Shaping a minibinder against a glutaredoxin family protein

The starting design is an 81-residue helical minibinder that rests its second and third helices against a glutaredoxin family protein from unclassified Porticoccaceae. All structures and binding outcomes here are computed predictions, not measurements.

Target: MRTAVLYIGTACHLCDFAKKILEPIFESKEWDLKKVNINTSDTLREKYGNSIPVVSFPSGKEKGWPFTESQIRDLVKSEDESIYN

Starting binder: GESEEILDKIKETAKEIEEENPEDKEFAEYIRSAVEDIKEEKEITKKQVEFIIEIVKSLKVKDEEKKEEILELLQELKALA

From the binder's second helix, Y30 lies against target P66, F67 and T68, while S33 and D37 make hydrogen bonds nearby. From the third, F51, E54 and I55 gather around target F17. Substitutions are always in the binder, and each design is built on and compared with the best design so far.

Q: D37S, E40D, F51Y and I55V alter hydrogen bonds to target E69 and S70, a glancing contact with S70, and packing around target F17. Is tighter binding predicted?

A: No, weaker, and the pose is uncertain. Shortening D37 may put its partners out of reach, though any of the substitutions could be responsible.

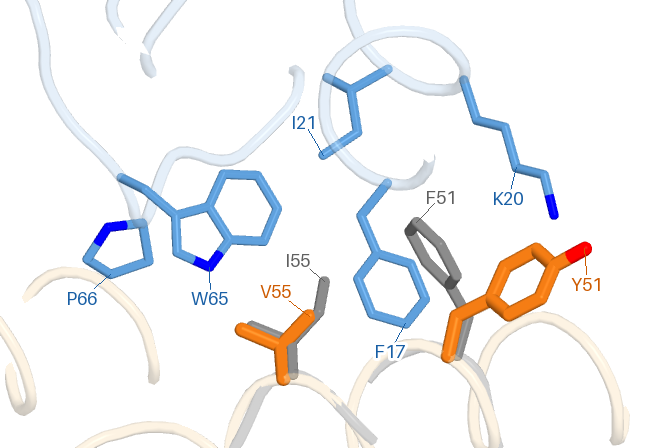
F51Y and I55V near target F17, I21 and W65, with old side chains gray, new ones orange and target residues blue. Dashes in these pictures mark polar contacts in a single prediction; the text follows the consensus of the predictions, so the two can differ.

Q: S33N, K42R, F51L and L59M change the contacts with target T68 and Q71 (from S33), F17, K20 and I21 (F51), and P66 (L59). K42 has no steady partner. Favourable or unfavourable?

A: Unfavourable, by prediction, with no dependable pose. Leucine may cover the hydrophobic patch less fully than a ring.

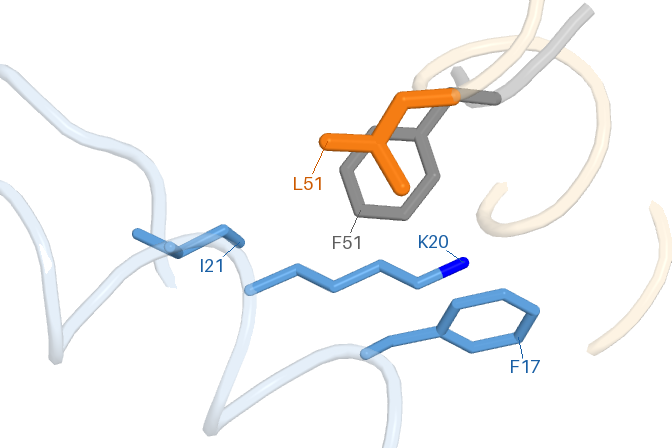
F51L beside target F17, K20 and I21.

Q: S33N and F51L now come with I55A, where isoleucine touches target F17 and W65. Is affinity expected to increase?

A: No, a decrease is expected, and the placement is unclear. Shrinking two neighbouring hydrophobic residues together may leave a gap.

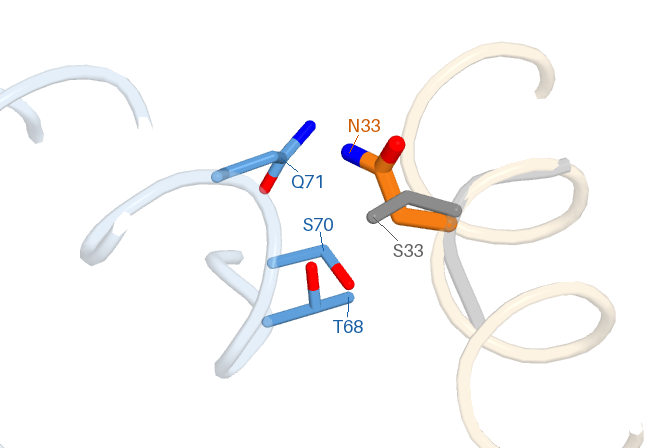
S33N beside target T68, S70 and Q71.

Q: Y30E, F51L, E54S and I55L replace the tyrosine on target P66, F67 and T68 and three residues around target F17. Do they damage the interface?

A: Yes, predicted binding suffers, and no reliable pose emerges. A charged glutamate is probably a poor stand-in for an aromatic ring here.

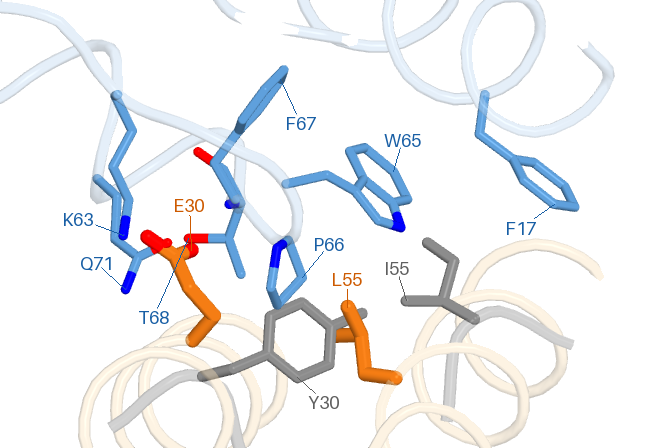
Y30E and I55L near target F17, W65, P66 and T68.

Q: Y30F, D37A, F51W and I55G affect the contacts with target P66 to S70 and the packing around target F17. Should this design bind more tightly?

A: No, modelled binding is weaker, with an unsettled pose. Alanine cannot make aspartate's hydrogen bonds, and glycine may loosen the helix.

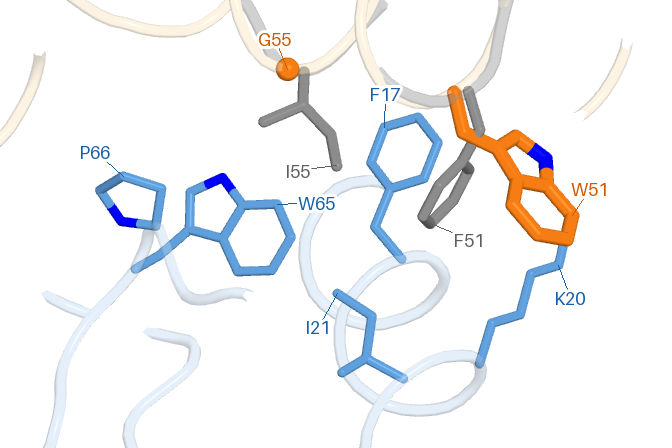
F51W and I55G near target F17, I21 and W65.

Q: Are E29R, E36V, D37R and L59P favourable? E29 grazes target Q71, E36 has no steady partner, D37 bonds to target E69 and S70, and L59 touches target P66.

A: They are predicted to be unfavourable, and the pose is doubtful. Arginine at 37 loses a hydrogen-bond acceptor, which is one possible cause.

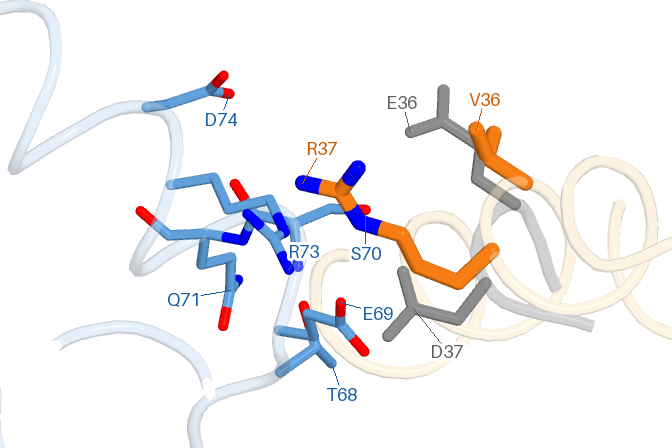
D37R and E36V near target T68, E69, S70 and R73.

Q: Are F27Y, E29Q, K47T and I55V expected to raise affinity? F27 and K47 have no steady partners, E29 brushes target Q71, and I55 touches target F17 and W65.

A: Yes, an increase is expected, and all four are carried forward. The binder shifts: Y27 hydrogen-bonds to target H13 and lies against L14 and F17, Q29 meets target P66, and V55 keeps target F17. Binder E26 reaches target L14 and W65, while Y30 leaves target P66 and F67 and gains I21. Binder S33 loses its bond to target T68. The new tyrosine hydroxyl plausibly anchors this pose, although no design isolates it.

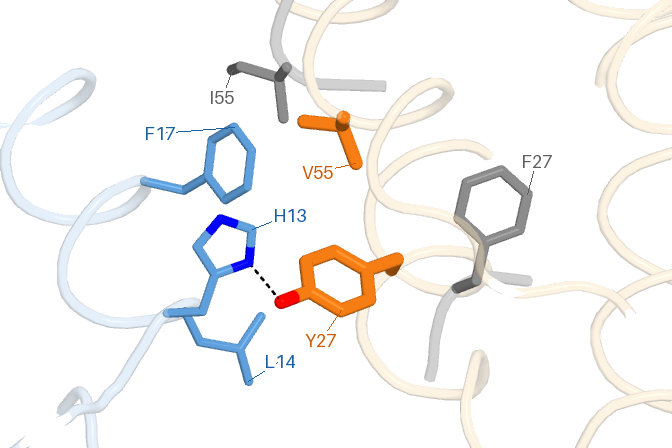
I55V and F27Y beside target H13, L14 and F17.

Q: Do E26D, D37N and V55Y harm the interface? E26 touches target L14 and W65, D37 now bonds to target T68, and V55 rests on target F17.

A: Yes, predicted binding suffers greatly, with no trustworthy pose. Tyrosine may be too bulky for the space valine occupies.

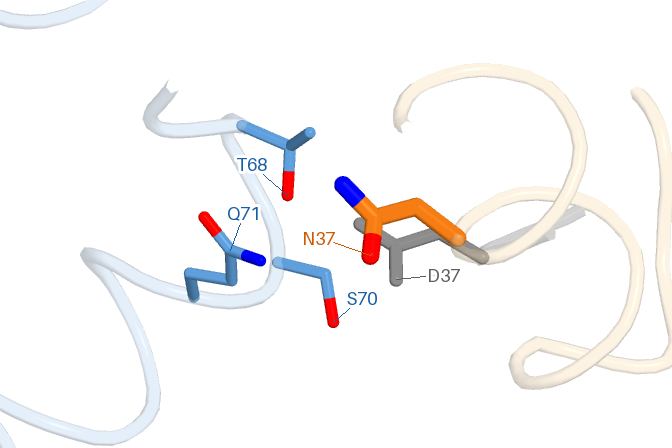
D37N beside target T68, S70 and Q71.

Q: E12S, E26G and K42R change two residues without steady partners and the glutamate lying on target L14 and W65. Is binding predicted to tighten?

A: Yes, by a large margin, and all three are kept. G26 retains a backbone hydrogen bond to target W65, while S12 and R42 stay clear of the target. Removing a charged side chain from a hydrophobic surface may let the helix settle more comfortably.

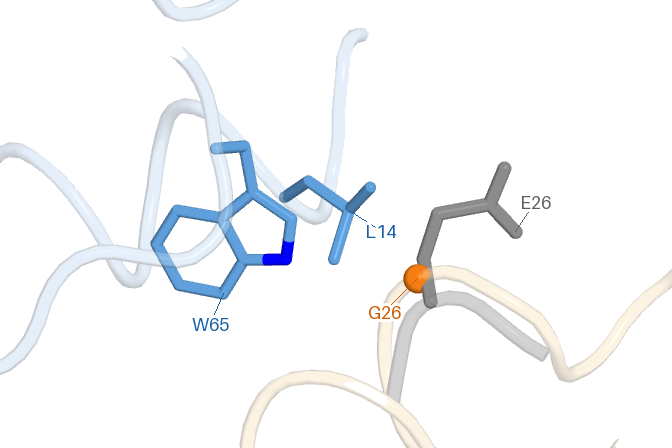
E26G beside target L14 and W65.

Q: How do I44V, Q48T and F51L rate? I44 has no steady partner, Q48 skims target E69, and F51 covers target F17, K20 and I21.

A: Strongly unfavourable in the prediction. L51 touches only target F17, which binder Y27 loses, and new contacts from binder Y30 and E54 evidently fail to compensate. Reduced coverage at 51 is the likeliest cause, since the other two substituted positions make much the same contacts as before.

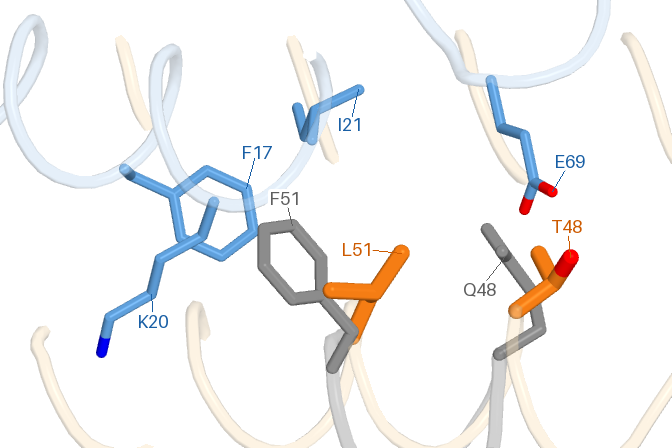
F51L and Q48T near target F17, K20, I21 and E69.

Q: Should Y30V, D37S and F51E increase affinity? Y30 sits against target I21, W65 and T68, D37 bonds to T68, and F51 covers target F17, K20 and I21.

A: No, a large decrease is expected, and the pose is unresolved. Losing both rings probably strips away much of the hydrophobic contact.

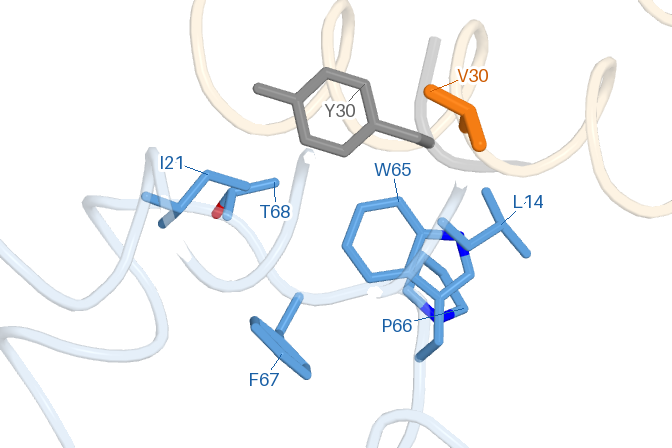
Y30V near target I21, W65 and T68.

Q: Q29A, Y30Q and E41I replace residues touching target P66, packing against target I21 and W65, and bonding to target S70, respectively. Does the interface suffer?

A: Yes, severely in the model, with no clear placement. Glutamine lacks tyrosine's broad face, and isoleucine cannot take over the hydrogen bond.

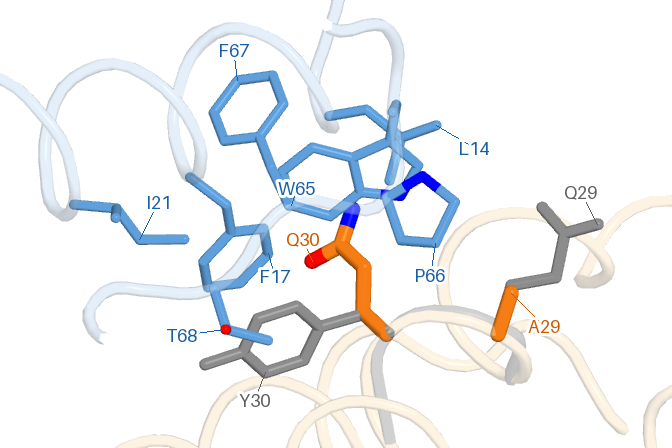
Y30Q and Q29A near target I21, W65 and P66.

Q: Would Q29W, D37S and F51M tighten binding? The old residues meet target P66, target T68 and the patch around target F17, respectively.

A: No, predicted binding is much weaker and the pose unreliable. Flexible methionine may be a poor replacement for a flat ring, though the causes cannot be separated.

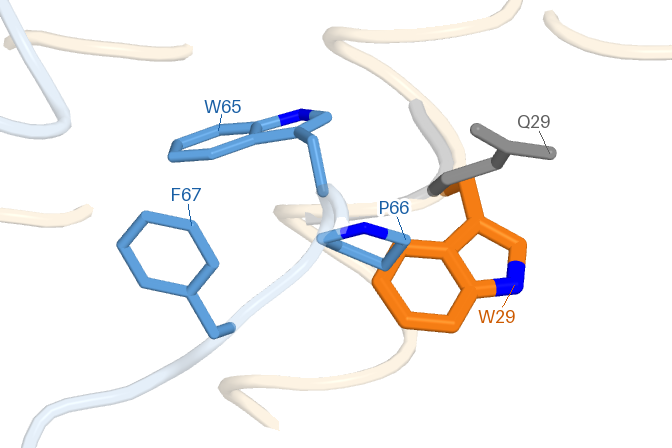
Q29W beside target W65, P66 and F67.

Q: Are T13L, V35A and V55A favourable or unfavourable? Of the old residues, only V55 steadily touches the target, at F17.

A: Favourable, as computed, and all three are carried forward. A55 still meets target F17, binder Y30 now reaches it too, and binder Y27 adds a hydrogen bond to the backbone of target H13. A smaller residue may let the rings close in, or L13 and A35 may adjust the binder's fold. Alanine at 55 appeared earlier in a weaker design, so context seems to matter.

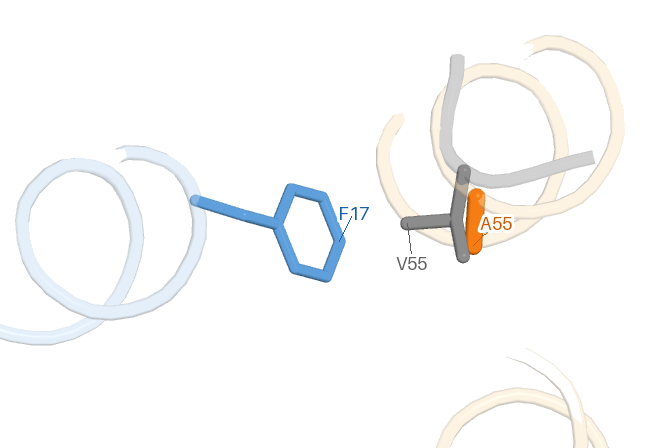
V55A beside target F17.

Q: Is affinity expected to rise with Y27H, D37T and A55L? Y27 bonds to target H13 and touches L14 and F17, D37 bonds to target T68, and A55 meets target F17.

A: No, a steep fall is expected, with the pose in doubt. Histidine may not reach as far as tyrosine's hydroxyl, and leucine may crowd the target.

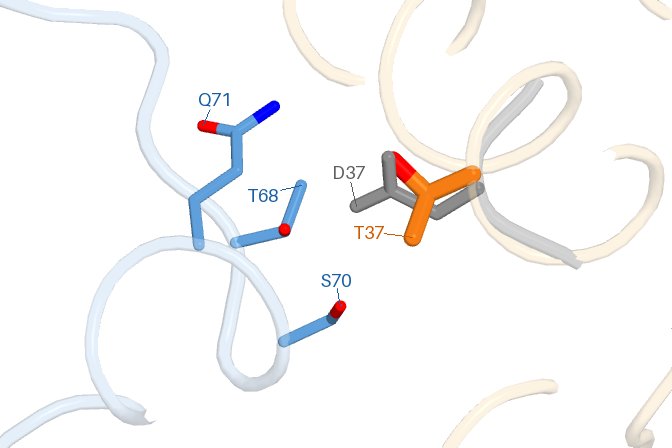
D37T beside target T68, S70 and Q71.

Q: Do S12E, G26E, R42G and K57N damage the interface? Only G26 has a steady contact, its backbone bond to target W65.

A: Yes, predicted binding weakens. E26 again lies on target L14 and W65, but binder Y27 loses its bond to the backbone of target H13, and binder S33 loses target P66 and Q71. This supports the idea that glutamate obstructs a close fit, although position 12 also reverts.

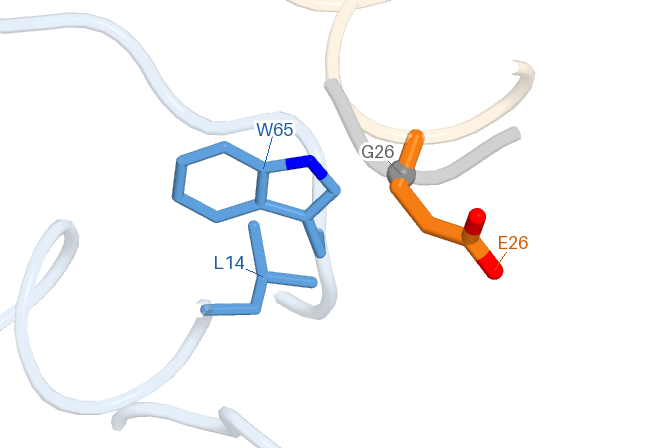
G26E beside target L14 and W65.

Q: Is tighter binding predicted for Y30L, E41L and E54W? Y30 contacts target F17, I21, W65 and T68, E41 bonds to target S70, and E54 forms a salt bridge with target K20.

A: No, it is far weaker, without a settled pose. Losing a central ring and two polar links probably outweighs any new hydrophobic contact.

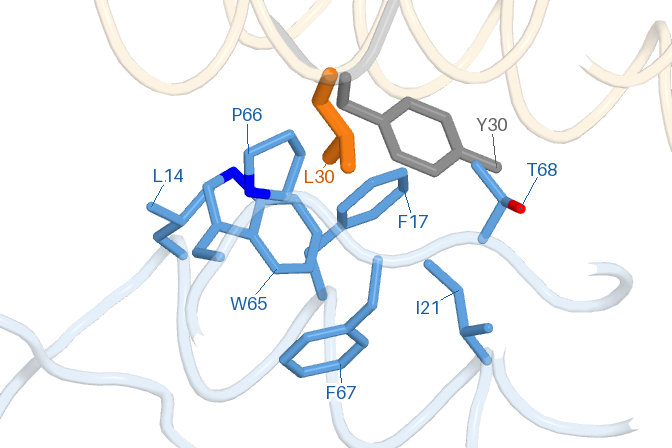
Y30L near target F17, I21, W65 and T68.

Q: Are Q29M, Y30W and A55I favourable? Q29 touches target P66, Y30 nestles against target F17, I21, W65 and T68, and A55 meets target F17.

A: They are predicted to be highly unfavourable, and the pose is uncertain. Tryptophan and isoleucine together may overfill a snug site.

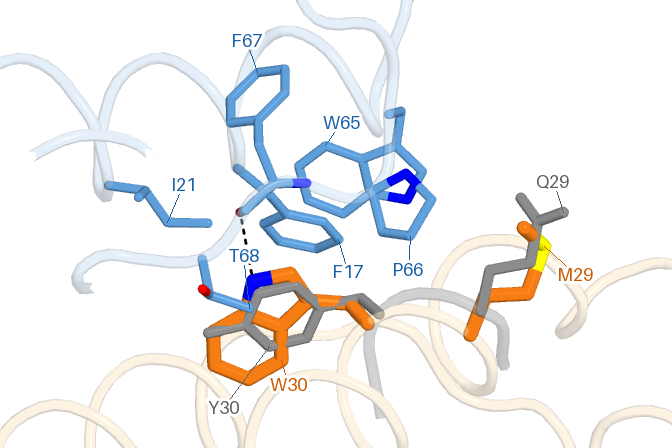
Y30W and Q29M near target F17, I21, W65 and P66.

The best design overall carries E12S, T13L, E26G, F27Y, E29Q, V35A, K42R, K47T and I55A. It is predicted to bind far better than the start, with a confidently modelled interface.

Final binder: GESEEILDKIKSLAKEIEEENPEDKGYAQYIRSAAEDIKEEREITKTQVEFIIEAVKSLKVKDEEKKEEILELLQELKALA

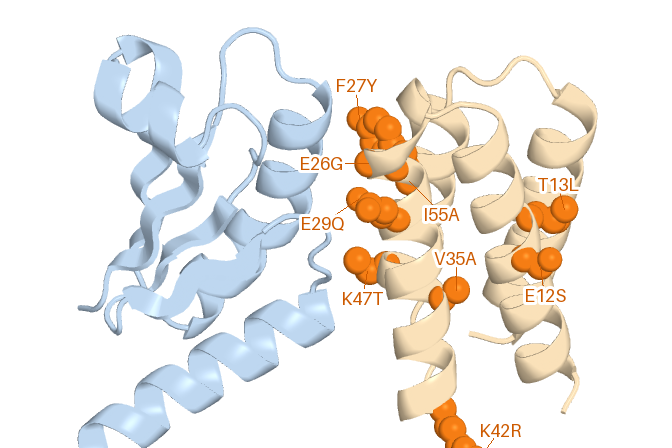
The final complex, with the target pale blue, the binder pale orange and changed side chains as orange spheres.

For this target, the predictions favor aromatic rings at binder positions 27, 30 and 51, surrounding target F17. Y27 also hydrogen-bonds to target H13, Y30 spans target I21, W65 and T68, and F51 covers target K20 and I21. Small residues suit the positions beside them, with glycine at 26 and alanine at 55. Polar binder residues complete the rim: Q29 on target P66, S33 on Q71, D37 on T68, E41 on S70 and E54 on K20.

The predictions argue against replacing Y30, D37 or F51, since every design that does so fares worse, and against an acidic side chain at 26 or bulk at 55. Because substitutions always come in groups, these preferences remain inferences.